Client: The target is a BPSL0067 family protein from Betaproteobacteria: MWKKGARVKGNNSIRPGTAIATFDSRGKYYGHAAIYINQTAAGINVYDQWNGMPLHYRPIFFKGHGYVSNDGDQFYVIE

The starting antibody Fv, with its heavy (HC) and light (LC) chains each numbered sequentially, is: VH: EVKLVESGPELKKPGETVKISCKASGFTFTDFAINWVKQAPGKGLKWMGWIDTEDGEATYADDFKGRFAFSLETSASTAYLQINNLKNEDTATYFCARLEDGETYLLYWGQGTTLTVSS VL: DIVMTQAPATLSVTPGDRVSLSCRASQSIRTVLYWYQQKSHESPRLLLKYASYRASGIPSRFSGSGSGSDFTLTINSVEPEDVGMYYCQNFHDEVLTFGGGTKLEIK

Consultant: All structures and binding effects here are computed predictions that only experiments could confirm.

Client: What does HC p.Phe32Thr + p.Ala33His do in CDR-H1?

Consultant: Predicted affinity is essentially unchanged. Phe32 lies against target His65, Gly66 and Tyr67, whereas threonine only grazes His65. His33 gives up alanine's backbone hydrogen bond with target Gly64 but meets Phe61 and His65, perhaps compensating.

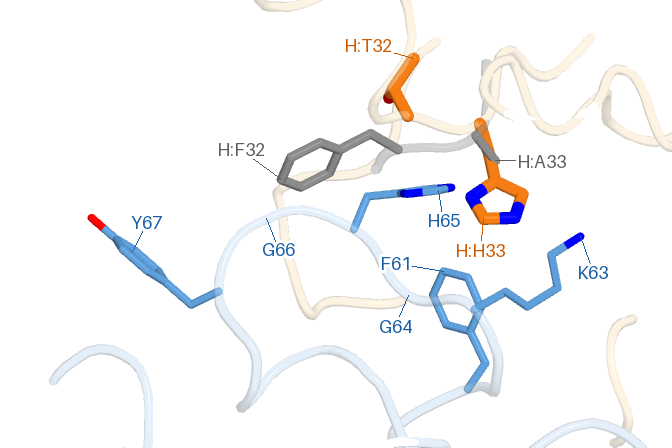
HC p.Phe32Thr + p.Ala33His near target Phe61 and Lys63 to Tyr67, with old side chains gray, new ones orange and target residues blue. In every panel, a dashed line is a polar contact in that particular model; only those that persist from model to model count as bonds in the text.

Client: And LC p.Lys49Arg + p.Tyr50Arg, where the framework meets CDR-L2?

Consultant: By the model, this variant is about as likely to bind. Both original residues touch target Met53, and Tyr50 also reaches His56. The arginines cannot be placed reliably, so the tie goes unexplained.

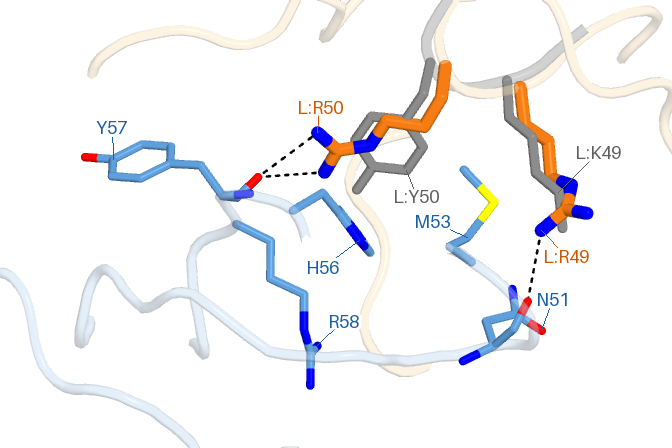
LC p.Lys49Arg + p.Tyr50Arg near target Met53 and His56.

Client: How about HC p.Phe32Tyr + p.Glu103Ile?

Consultant: That is predicted to destabilize the complex. Phe32's ring gains a hydroxyl, and CDR-H3 Glu103, which rests on target Trp50, becomes nonpolar. With the new pose uncertain, the cause is unclear.

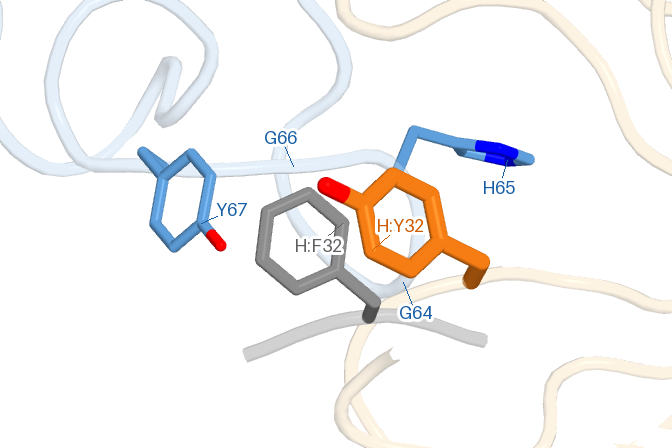
HC p.Phe32Tyr beside target Gly64 to Tyr67.

Client: What about HC p.Gly102Asp + LC p.Tyr53Leu?

Consultant: Affinity is expected to fall. In CDR-H3, Gly102 hydrogen-bonds through its backbone to target Arg58 and His65, while Tyr53 in CDR-L2 covers target Met53 and Pro54. No dependable pose emerges, but crowding at 102 or loss of the ring could be responsible.

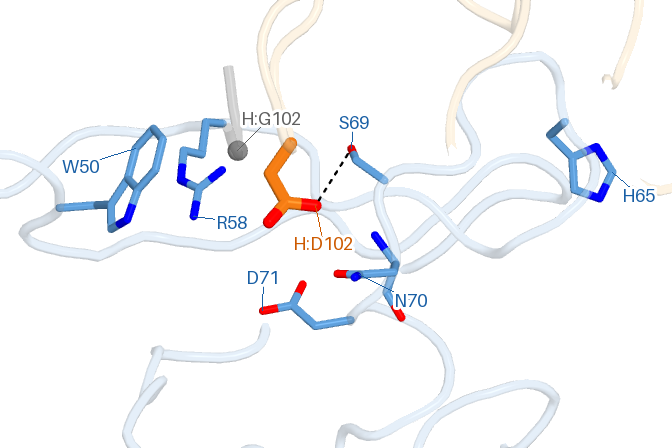
HC p.Gly102Asp near target Arg58 and His65.

Client: And HC p.Ala33Ser + LC p.Arg54Leu?

Consultant: Predicted stability stays level, so the starting design remains the parent sequence. Ser33 keeps the backbone bond with target Gly64 and adds another through its hydroxyl, without evident benefit. LC position 54, in CDR-L2, makes no lasting contact either way.

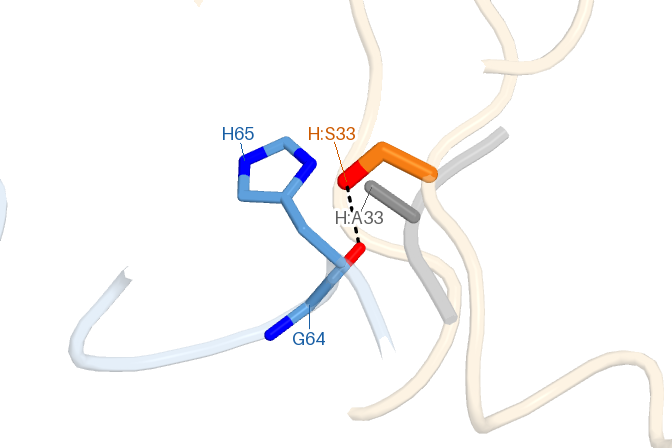
HC p.Ala33Ser beside target Gly64 and His65.

Client: What follows from HC p.Glu103Gln + LC p.Glu94Asp?

Consultant: The pair is expected to enhance affinity and becomes the parent sequence. In CDR-L3, Glu94 simply rests against target Ala42; the shorter aspartate also hydrogen-bonds to Thr40 and the Ala42 backbone. Gln103 only brushes target Trp50 and Phe61, and HC Asp101 exchanges some bonding partners. The new bonds at 94 are a plausible cause, though neither edit is tested alone.

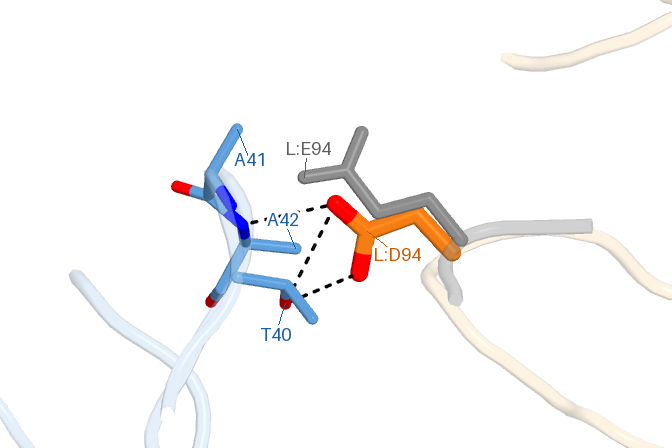
LC p.Glu94Asp beside target Thr40, Ala41 and Ala42, with the old binder overlaid on the new pose.

Client: And HC p.Asp52Leu + p.Thr104Pro?

Consultant: This is predicted to stabilize the complex greatly, and both edits join the parent sequence. In CDR-H2, leucine loses aspartate's hydrogen bond to target His65 but still lies against Gly64 and His65, perhaps sparing the cost of burying a charge. Proline keeps threonine's contacts with target Pro59 and Phe61 and may stiffen CDR-H3. HC Glu54 also gains a salt bridge to target Lys63. The edits' separate contributions are unknown.

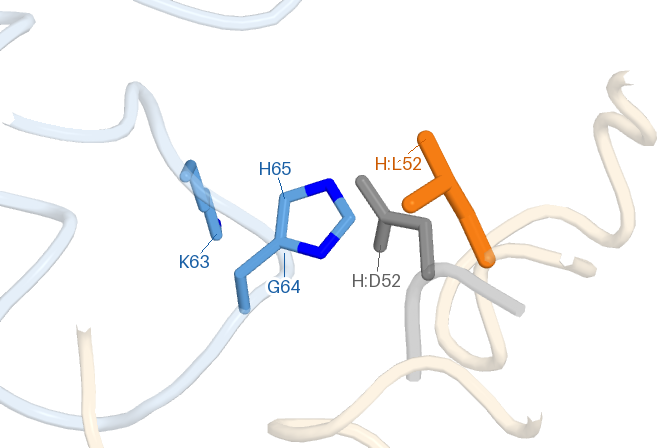
HC p.Asp52Leu beside target Lys63, Gly64 and His65.

Client: What of HC p.Gly102Phe + LC p.Asp94Ile?

Consultant: The model makes it far less likely to bind. Its geometry is uncertain, but isoleucine cannot supply Asp94's side-chain hydrogen bonds to target Thr40, Ala41 and Ala42, and a bulky ring may not fit where Gly102 meets the target His65 backbone.

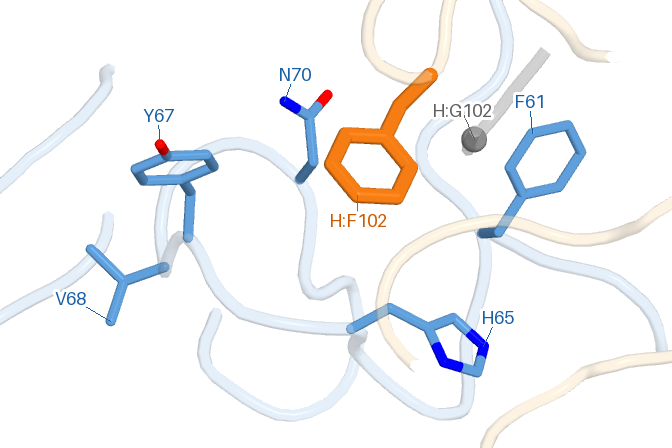
HC p.Gly102Phe near target Phe61, His65 and Tyr67.

Client: How does LC p.Arg30Lys + p.Thr31Ser fare in CDR-L1?

Consultant: Expected affinity hardly moves, and the parent sequence stays. Arg30 touches target Tyr47 and Tyr57 and hydrogen-bonds to Tyr47; lysine keeps only the Tyr57 contact, so that bond seems dispensable. Neither residue at 31 steadily engages the target.

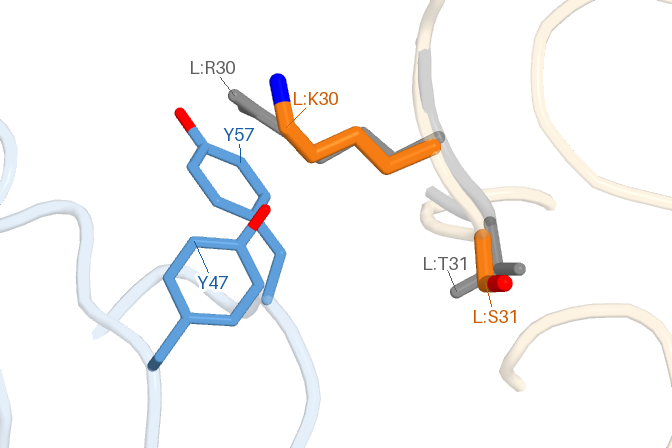
LC p.Arg30Lys + p.Thr31Ser near target Tyr47 and Tyr57.

Client: And HC p.Gln103Ile + LC p.Asp94Ser?

Consultant: Together they are expected to reduce affinity sharply. Isoleucine settles against target Trp50, where glutamine only skims Arg58 and Phe61. Serine loses Asp94's hydrogen bonds and scarcely reaches target Thr40 and Ala42. A hydroxyl may be a poor substitute for the carboxylate, though Ile103 could also contribute.

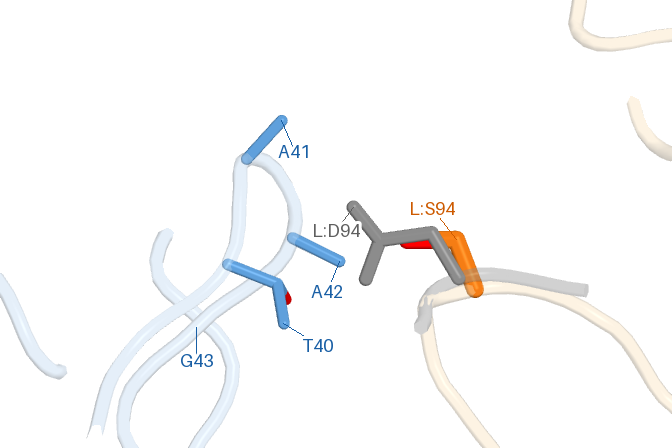
LC p.Asp94Ser beside target Thr40 to Gly43.

Client: What about HC p.Asp101Ser + LC p.Tyr53Val?

Consultant: This variant is less likely to bind, by the model. In CDR-H3, serine retains Asp101's hydrogen bond to the target Tyr67 backbone but loses its close fit against Gly66 and Tyr67. Valine gives up Tyr53's contact with target Met53. Either loss could matter.

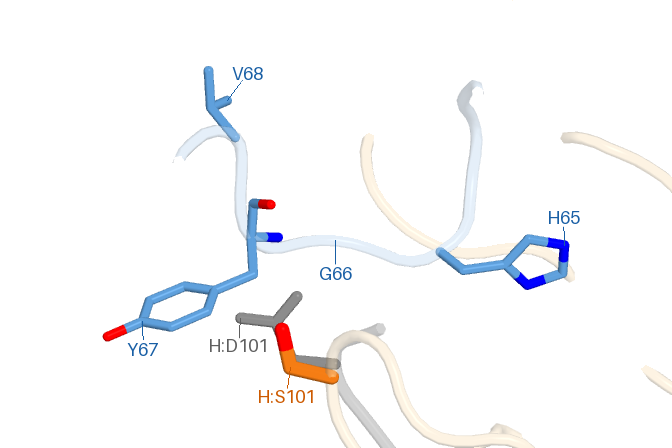
HC p.Asp101Ser beside target His65 to Val68.

Client: And LC p.Thr31Ser + p.Phe91Trp?

Consultant: The complex is predicted to be destabilized. Position 31 still stays clear of the target, and in CDR-L3 tryptophan meets target Pro59 and Phe61 just as phenylalanine does. Since Ser31 appears in a neutral variant, the larger ring is the likelier cause, although the contacts do not show why.

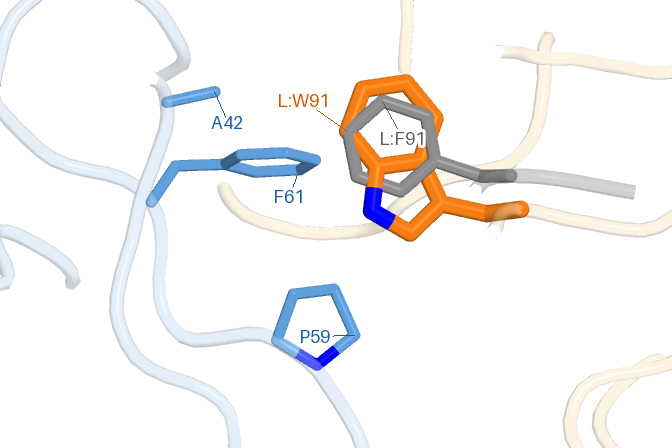
LC p.Phe91Trp near target Ala42, Pro59 and Phe61.

Client: What happens with HC p.Asp101Ser + LC p.Arg30Lys?

Consultant: Predicted affinity matches the parent sequence, which is kept. Ser101 again holds only the bond to the target Tyr67 backbone, while Lys30 touches target Tyr47 and Tyr57 without arginine's hydrogen bond. Tolerance of Ser101 here points to LC p.Tyr53Val as the source of the earlier decline.

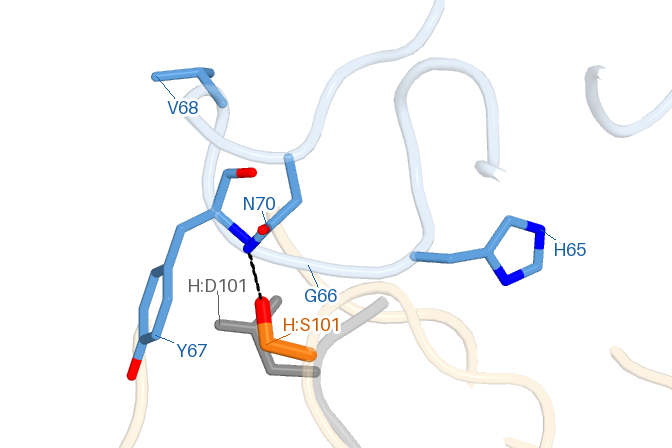
HC p.Asp101Ser near target Gly66, Tyr67 and Asn70.

Client: How about HC p.Phe32Tyr + LC p.Asp94Leu?

Consultant: A large drop in affinity is expected. Tyrosine makes only glancing contact with target His65 and Tyr67, where phenylalanine sits snugly, and HC Ala33 loses its backbone bond with target Gly64. Leucine still touches target Ala42 but forfeits Asp94's hydrogen bonds. Both sites may contribute.

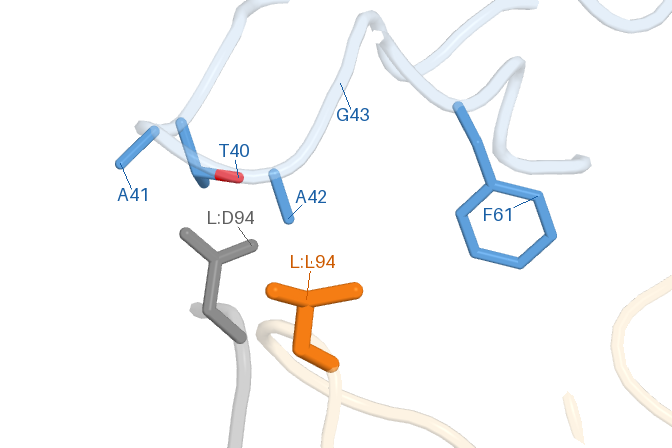
LC p.Asp94Leu near target Thr40 to Gly43 and Phe61.

Client: And HC p.Glu54Ser + p.Gly102Thr?

Consultant: They are predicted to destabilize the complex severely. In CDR-H2, serine loses the salt bridge to target Lys63. Thr102 meets target Tyr67 and Asn70 but lacks glycine's backbone bond with His65. Neighboring contacts also disappear, suggesting that the added side chain shifts the loops, though the lost charge may matter too.

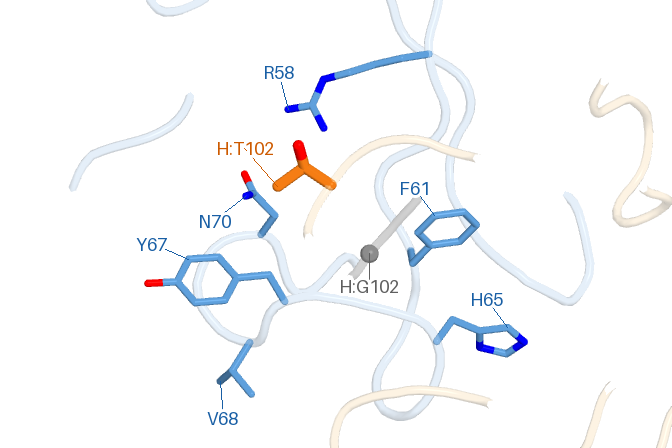
HC p.Gly102Thr near target His65, Tyr67 and Asn70.

Client: Which design comes out best overall?

Consultant: The one carrying HC p.Asp52Leu + p.Glu103Gln + p.Thr104Pro + LC p.Glu94Asp. It is far more likely to bind than the start, by the model, with moderate confidence in the interface. Its sequence is: VH: EVKLVESGPELKKPGETVKISCKASGFTFTDFAINWVKQAPGKGLKWMGWILTEDGEATYADDFKGRFAFSLETSASTAYLQINNLKNEDTATYFCARLEDGQPYLLYWGQGTTLTVSS VL: DIVMTQAPATLSVTPGDRVSLSCRASQSIRTVLYWYQQKSHESPRLLLKYASYRASGIPSRFSGSGSGSDFTLTINSVEPEDVGMYYCQNFHDDVLTFGGGTKLEIK

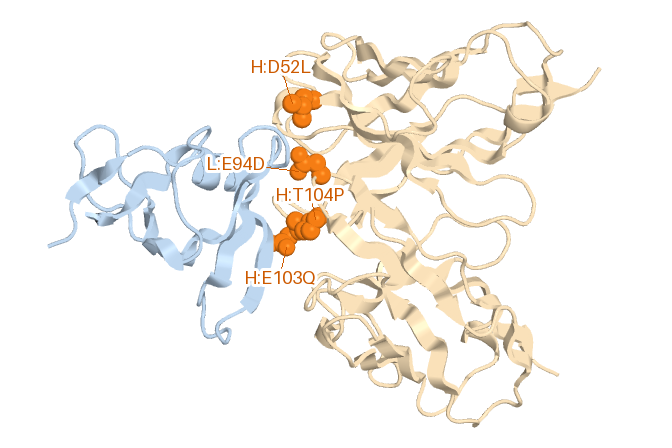
The final complex, with the target pale blue, the binder pale orange and side chains that differ from the start as orange spheres.

Client: So what does this target want from a binder?

Consultant: Along target Lys63 to Tyr67, the predictions favor backbone hydrogen bonds from HC Asp31, Ala33 and Gly102, nonpolar contact from HC Phe32 and Leu52, and an acidic HC Glu54 facing Lys63. Target Pro59 and Phe61 suit the compact rings of HC Pro104 and LC Phe91, with HC Trp50 and Leu99 also covering Phe61. Target Thr40 to Ala42 favors a short carboxylate, LC Asp94, and target Met53 seems to prefer the aromatic LC Tyr53. LC 30 and 31 and HC 33 and 101 tolerate the substitutions tried.

The predictions disfavor adding a side chain at HC 102, replacing LC Asp94 with serine or a hydrophobic residue, shrinking LC Tyr53 and enlarging LC Phe91. Tyrosine at HC 32 and isoleucine at HC 103 also appear only in poorer variants. Because every edit comes paired with another, these preferences remain inferences.